# Mutating a helical minibinder against a DUF4160 protein

The target was a DUF4160 domain-containing protein from Spirochaetales, and the sequence used may represent just one domain of it.

Target sequence: MPQIFSIGGYVIYFWSDEGEPKEPVHVHVAQGKPQKNGTKIWITKSMHCIVAHNKSKIPMHILNDIMSVIEIRAPYICSEWQKHFEGISFYC

The binder began as a helical miniprotein of 89 residues.

Starting sequence: MKSKKSAKKVIRFVKLTAKNVKNRQDAESFVALMLTKARRAKKSKKNRKKMLKVLSKNMEFAKKLAKKYGGEAEDYFKKLKEIMKKLKK

Backbone model:
Amino acid sequence: MPQIFSIGGYVIYFWSDEGEPKEPVHVHVAQGKPQKNGTKIWITKSMHCIVAHNKSKIPMHILNDIMSVIEIRAPYICSEWQKHFEGISFYC
Amino acid sequence: MKSKKSAKKVIRFVKLTAKNVKNRQDAESFVALMLTKARRAKKSKKNRKKMLKVLSKNMEFAKKLAKKYGGEAEDYFKKLKEIMKKLKK
Repeated sequence: MPQIFSIGGYVIYFWSDEGEPKEPVHVHVAQGKPQKNGTKIWITKSMHCIVAHNKSKIPMHILNDIMSVIEIRAPYICSEWQKHFEGISFYC
Repeated sequence: MKSKKSAKKVIRFVKLTAKNVKNRQDAESFVALMLTKARRAKKSKKNRKKMLKVLSKNMEFAKKLAKKYGGEAEDYFKKLKEIMKKLKK
């Protein structure tokens, strides 16, 4: 399971086992360590974030900060995704 | 007020992020966080004064991280420095 980076006690990661068909690129965000109910965020073709869900209930002001960092770092995240899954598609 | 509580939580989040830098990826994320906060302060006067204080206190640490790790941390720091110069005018 690749952890991509951490920020403010939150980890940003994606699960290493994607089924077929593969999903569009996304990351999860969780406090402390990866969790099954981790917040899910789509990364768009234009390198913006769309919240798929916030089941781990990250406070919105913190989530907004994290998403701003994800957007700046989205090219790196997409590169790591493409290396791992040998392909990439975008939610929109 | 809600904006004062948000500013306090934002200041704490920068401080917590700085404490958690353990590797290059964390360093790049920290400098990116400072960059996004500086850009937000440039676009809006809301909480600008308090945000500038927090950013200024962390500029030397961000500089050290950029020099130590290079790469994207250095690129983010260059952009951060330019915005900070404009905001201090």

The site on the target combined a helical stretch, from H61 to Y76, with strand residues I4 to I7 and Y10 and a loop formed by G8 and G9. It offered hydrophobic side chains, exposed backbone and the charged residues D65 and R73. The binder faced it mainly with helices 1 and 2.

Every structure described here, and every gain, loss or tie, was estimated by computation rather than measured. In each round, mutations were applied to the best design so far, called the baseline, and the result was compared with it.

## Round 1: T36V

T36V, in binder helix 2, was predicted to be helpful. Both threonine and valine rested against target S68. Valine has nearly the same shape but carries a methyl in place of the hydroxyl, which probably suited a position near the target's nonpolar V69 and I72. Elsewhere, binder D26 added contact with target S6, while binder L35 left I72. V36 joined the baseline.

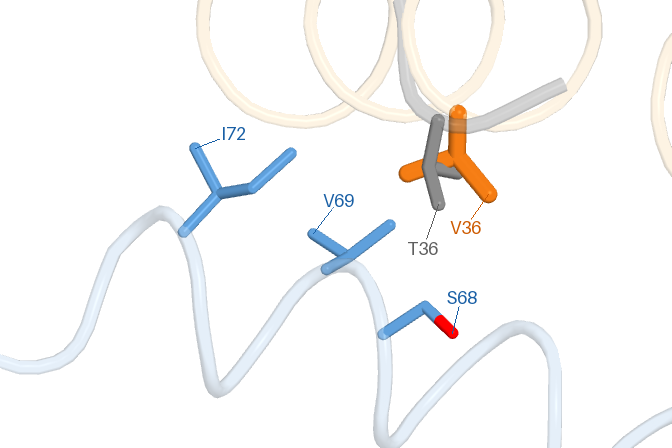
T36V beside target S68, V69 and I72, with the old side chain in gray, the new one in orange and target residues in blue. Here and below, any dashes link polar atoms that lie close in one sampled model; only those that persist from model to model count as bonds in the text.

## Round 2: S29N

The helix 2 mutation S29N ranked lower. Asparagine kept the serine's contact with target F5 and its hydrogen bond to R73, and also reached I7 and the S6 backbone. However, binder Q25 lost its hydrogen bonds to R73, and binder D26 lost its own to the S6 backbone. The larger side chain may have gained contacts at its neighbours' expense, and it was not kept.

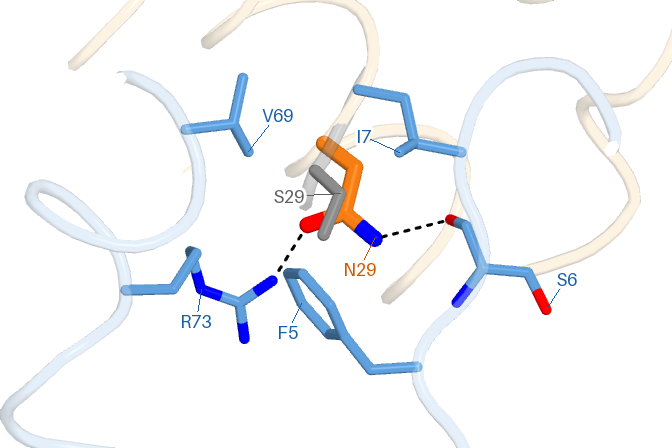
S29N with target F5, S6, I7, V69 and R73.

## Round 3: K37L, R40A and Y76H

Together, K37L, R40A and Y76H underperformed badly in silico. Binder K37 and R40, on helix 2, had both formed salt bridges with target D65, and R40 had hydrogen-bonded to S68. Neither replacement held a lasting contact, whereas histidine at binder position 76 still met target I72. Leaving the D65 carboxylate without either partner was a plausible cause, though the mutations were not separated. The baseline stood.

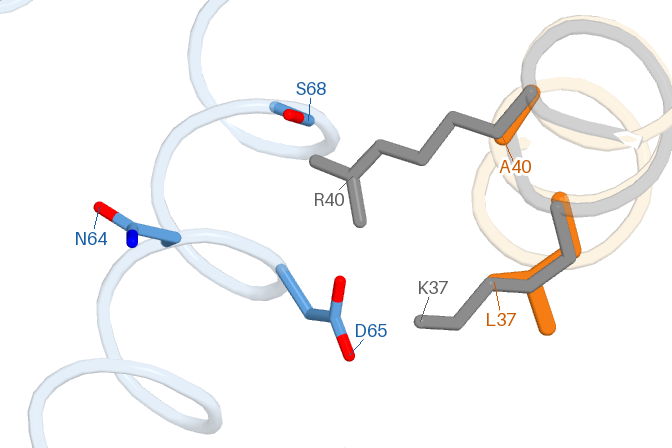
R40A and K37L near target N64, D65 and S68.

## Round 4: K2R, F13W and L33Q

The combination of K2R, F13W and L33Q was far inferior by the score. Binder F13, on helix 1, had nestled among target I7, G8, Y10, I62, D65 and I66. Tryptophan only grazed I62 and D65, suggesting that its larger ring did not fit there. On helix 2, Q33 retained target I7 and V69 but put a polar amide against them, and it lost D65. Binder position 2 stayed off the interface. All three were discarded.

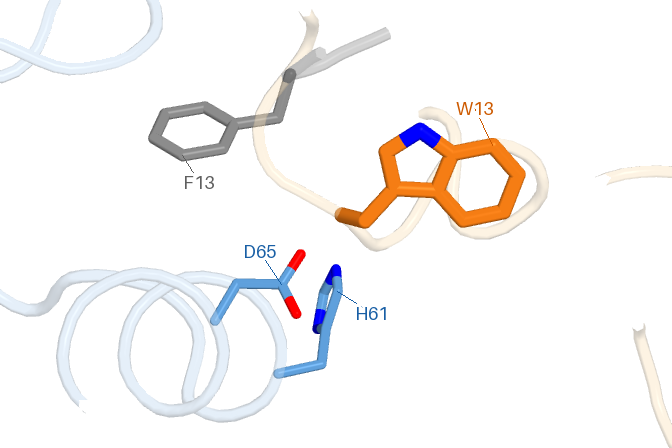
F13W near target H61 and D65, with the old binder superimposed on the new pose.

## Round 5: N20Y, L33V and E72N

N20Y, L33V and E72N were predicted to be strongly harmful as a set. Binder L33 had spanned target I7, D65 and V69, but the shorter valine scarcely reached I7 and V69. Binder F13 also lost target Y10 and I62, so the hydrophobic centre may have loosened as a whole. Binder Y20 gave up the asparagine's faint contact with the glycine loop, and binder N72 only brushed target Y76. The baseline was unchanged.

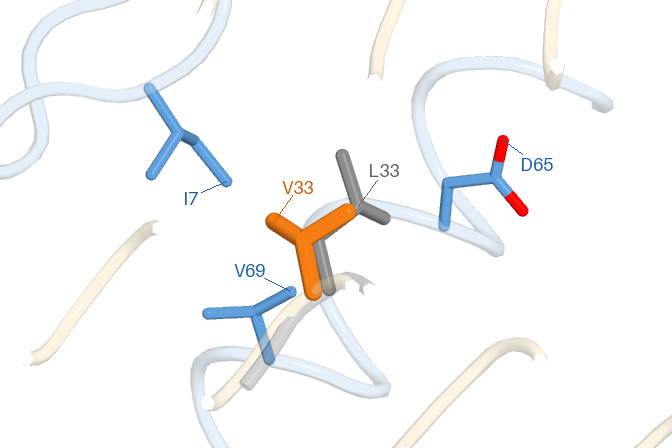
L33V facing target I7, D65 and V69.

## Round 6: F13L, E28I and L33I

With F13L, E28I and L33I, the design ranked lower. Binder L13 kept only target I7 and D65 from the ring's broad footprint, and binder I33 kept only V69. Binder I28 lay against target R73 but could not replace the glutamate's salt bridge. Positions 13 and 33 both remained hydrophobic, so the loss suggested that shape mattered as well. None was carried forward.

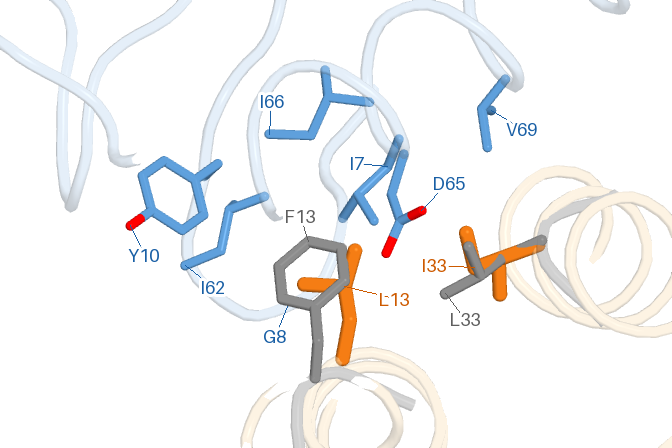
F13L and L33I among target I7, G8, Y10, I62, D65, I66 and V69.

## Round 7: S29A, E72D and Y76I

The design carrying S29A, E72D and Y76I outperformed the baseline in silico. Binder A29 stayed against target F5 but gave up the hydrogen bond to R73. On helix 4, binder D72 formed a salt bridge with that arginine, which E72 had not steadily reached, and binder I76 preserved the contact with target I72. Binder Q25 lost its hydrogen bonds to target R73 and Y76.

A small nonpolar residue beside F5 and another acid beside R73 may have outweighed those losses, although the credit could not be divided. All three mutations entered the baseline.

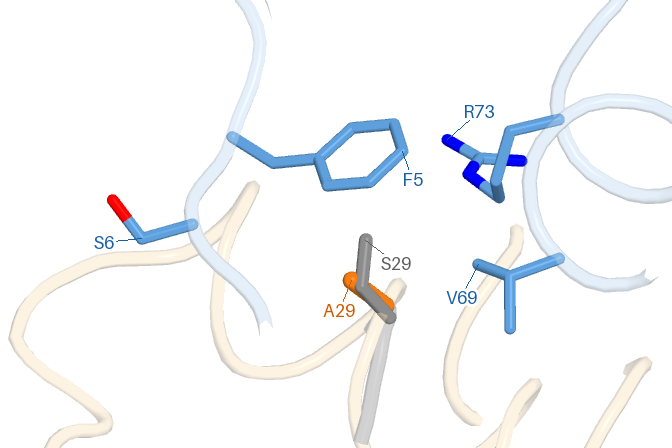
S29A with target F5, S6, V69 and R73.

## Round 8: L16R, N20R, K37H and K57S

L16R, N20R, K37H and K57S gave a design that was superior by the score. On helix 1, R16 maintained the leucine's contact with target G8, while R20 settled against G8 and G9, where the asparagine had made no stable contact. Glycines leave the backbone accessible, and long, flexible arginines may have covered it well.

Binder H37 replaced the salt bridge to target D65 with a hydrogen bond, position 57 on helix 3 remained away from the target, and binder I76 lost target I72. The gain belonged to the whole set, which became the baseline.

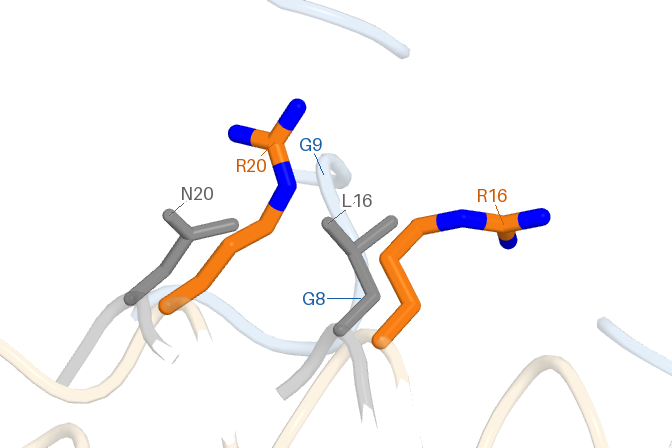
L16R and N20R beside target G8 and G9.

## Round 9: V10T, T17V, E28I and E82K

V10T, T17V, E28I and E82K were predicted to be harmless together, with no clear gain. Binder V17 lost the threonine's hydrogen bond to the target G8 backbone but lay against I7 and G8. Binder I28 touched target R73 without the salt bridge, binder T10 lost the valine's contact with target H61, and position 82 made no contact. Binder Q25 recovered hydrogen bonds to target R73 and Y76, perhaps compensating. The baseline was retained.

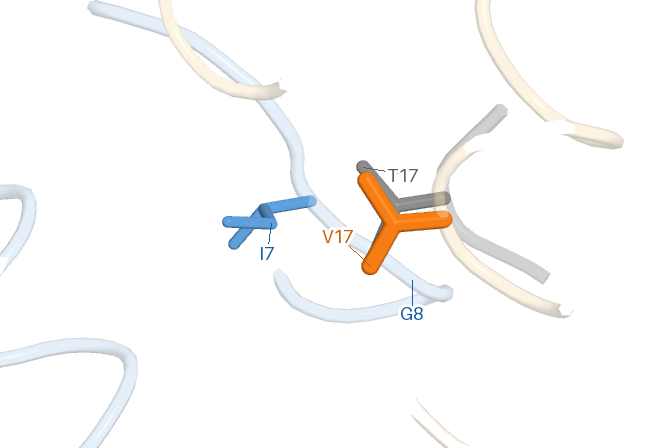
T17V next to target I7 and G8.

## Round 10: R16I, T17V, V36L and R40M

The set R16I, T17V, V36L and R40M ranked much lower. Binder I16 still met target G8, while V17 touched I7 without the hydrogen bond to G8. Binder L36 shifted from target V69 toward D65 while keeping S68, and M40 lost the arginine's polar links to D65 and S68. Extra nonpolar bulk beside a carboxylate that had just lost its charged partner could explain the drop. The set was dropped.

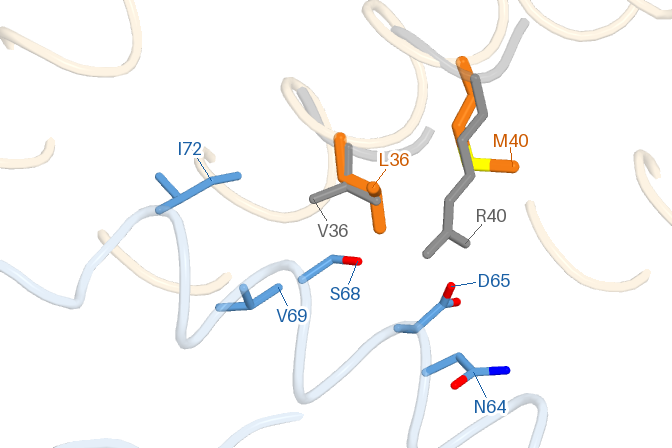
V36L and R40M along target N64, D65, S68, V69 and I72.

## Round 11: F13I, T17W, R20N and A32W

In silico, F13I, T17W, R20N and A32W underperformed by a wide margin. Binder I13 held none of the phenylalanine's contacts. Binder W17 only skimmed target I7, G8 and D65, and N20 withdrew from the glycine loop. On helix 2, W32 touched target I72 as alanine had. Losing the ring at 13 while adding bulk one turn away probably unseated helix 1, and the baseline remained in place.

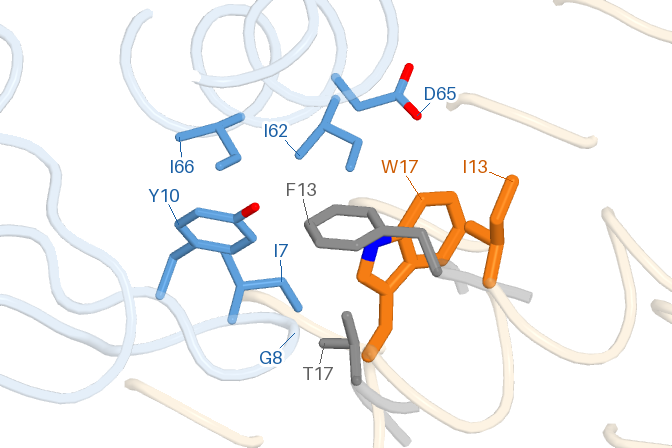
F13I and T17W with target I7, G8, Y10, I62, D65 and I66.

## Round 12: K9R, T17V, K19R and E28I

K9R, T17V, K19R and E28I left the design about level by the score. Binder R9 met target H61 as lysine had, and position 19 stayed clear of the target. As in round 9, binder V17 and I28 kept nonpolar contacts while losing the G8 hydrogen bond and the R73 salt bridge, and binder Q25 regained its hydrogen bonds. The two lost interactions therefore looked replaceable, but the mutations were not adopted.

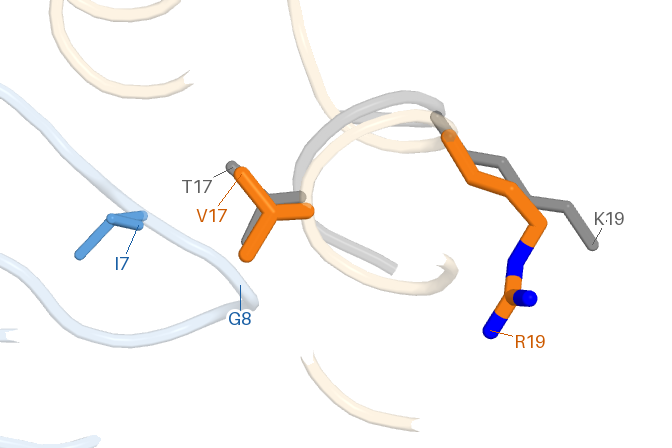
T17V and K19R, shown with target I7 and G8.

## Round 13: F13Y, L33M, V36S and R40Y

F13Y, L33M, V36S and R40Y were jointly predicted to be very harmful. Binder Y13 retained only target G8, perhaps because its hydroxyl could not be accommodated among the nonpolar side chains. Binder M33 still reached target I7 and V69, but S36 lost V69 and Y40 found no lasting partner. Binder H37 also lost its hydrogen bond to target D65, so the damage extended across both helices. Nothing was kept.

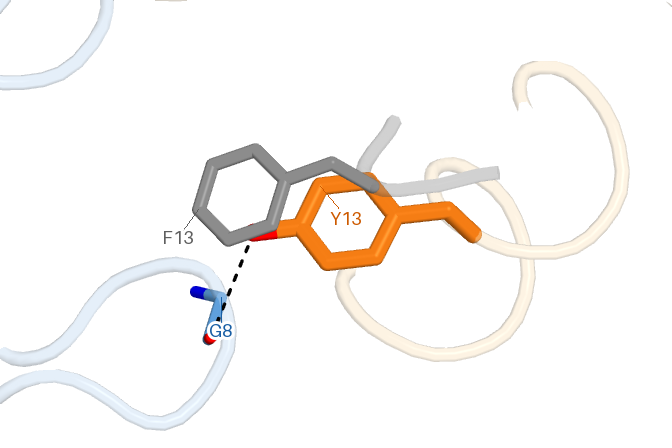
F13Y near target G8, with the old binder superimposed on the new pose.

## Round 14: R40Q

On its own, R40Q ranked about the same as the baseline. Binder Q40 lost the salt bridge to target D65 and the hydrogen bond to S68, leaving only slight contact with D65. These interactions were apparently dispensable, at least with a polar replacement and with binder H37 available to D65. Their loss alone was therefore unlikely to explain the large drops in rounds 3, 10 and 13. R40 stayed.

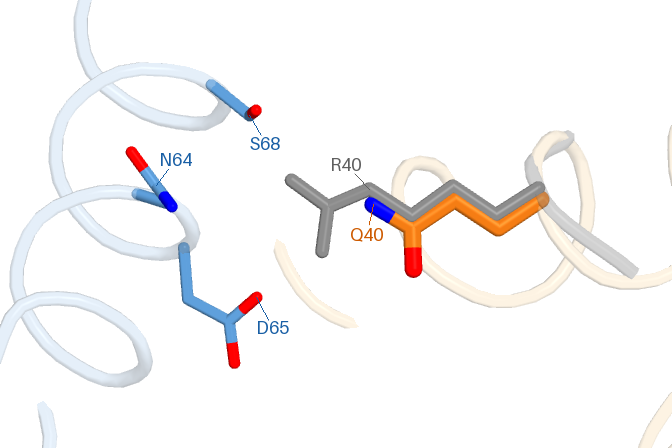
R40Q near target N64, D65 and S68.

## Round 15: A32D

The single helix 2 mutation A32D was markedly inferior by the score. Binder A32 had sat against target I72. Aspartate gained a salt bridge with R73, but it also pressed its charge against V69 and I72, while binder L35 lost I72 and binder V36 lost V69. Shielding a carboxylate from water on this hydrophobic patch probably cost more than the salt bridge returned. Alanine was retained.

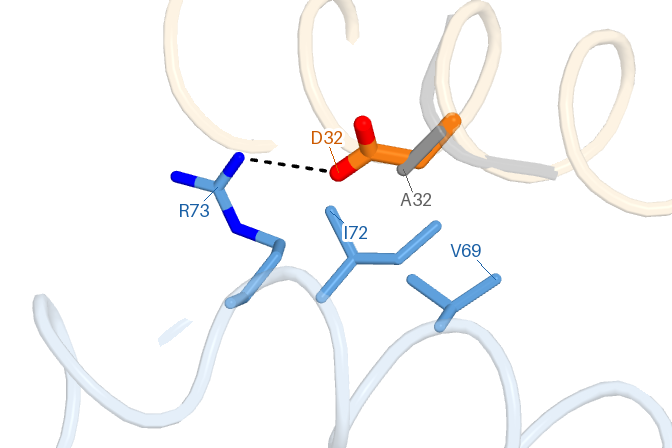
A32D against target V69, I72 and R73.

## Round 16: L33S, V36A and R39M

L33S, V36A and R39M underperformed in silico. Binder S33 made only marginal contact with target I7 and V69, A36 kept S68 but lost V69, and M39 gave up a faint contact with target I72. As in round 5, shortening position 33 coincided with binder F13 losing target Y10 and I62, hinting that the leucine helped hold the ring in place. The baseline was kept.

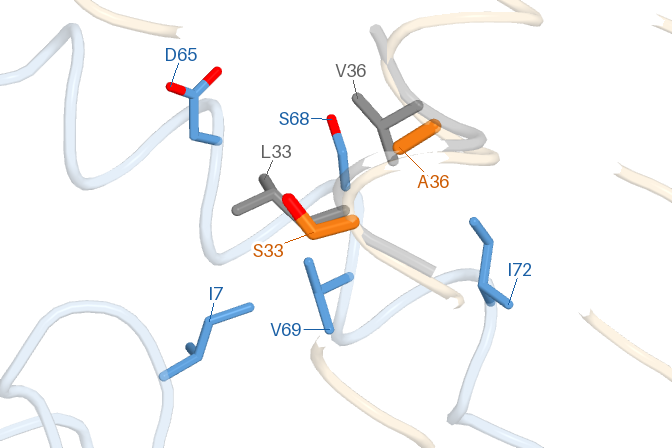
L33S and V36A opposite target I7, D65, S68, V69 and I72.

## The resulting design

The best design was the one from round 8, carrying L16R, N20R, S29A, T36V, K37H, K57S, E72D and Y76I. It ranked far higher than the start, and its interface was predicted with confidence.

Final sequence: MKSKKSAKKVIRFVKRTAKRVKNRQDAEAFVALMLVHARRAKKSKKNRKKMLKVLSSNMEFAKKLAKKYGGDAEDIFKKLKEIMKKLKK

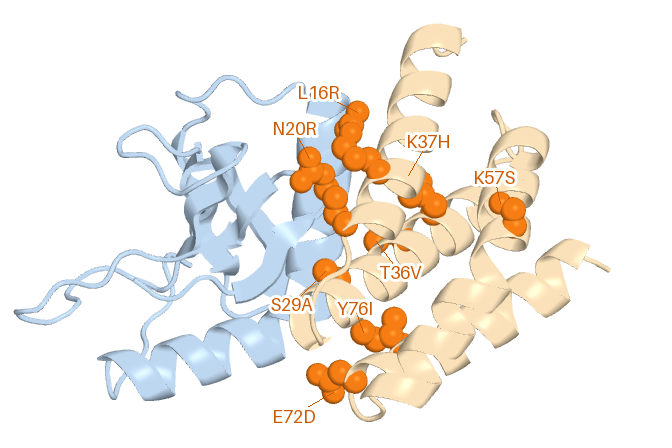
The whole final complex, with the target in pale blue, the binder in pale orange and side chains that differ from the start as orange spheres.

## What the target wants from a binder

The predictions favored a closely fitted hydrophobic centre, with binder F13 among target I7, Y10, I62 and I66, and binder L33 bridging I7 and V69. Every design that replaced either ranked lower, although other mutations were always present. Around that centre, they favored compact nonpolar side chains on the binder: alanine at 29 against target F5, alanine at 32 against I72, and valine at 36 against S68 and V69.

At the rim, the favored designs had binder arginines at 16 and 20 over the glycine loop, a hydrogen-bonding residue at 37 for target D65, and aspartate at binder position 72 for R73, each adopted as part of a group. Binder position 40 accepted arginine or glutamine, and positions 17 and 28 tolerated valine and isoleucine in combination.

The predictions argued against reshaping binder positions 13 and 33, enlarging 29 to asparagine, or stripping target D65 of its polar partners. They also argued against an acid at binder position 32, where even a new salt bridge did not make up for placing a charge against the hydrophobic face of the target helix.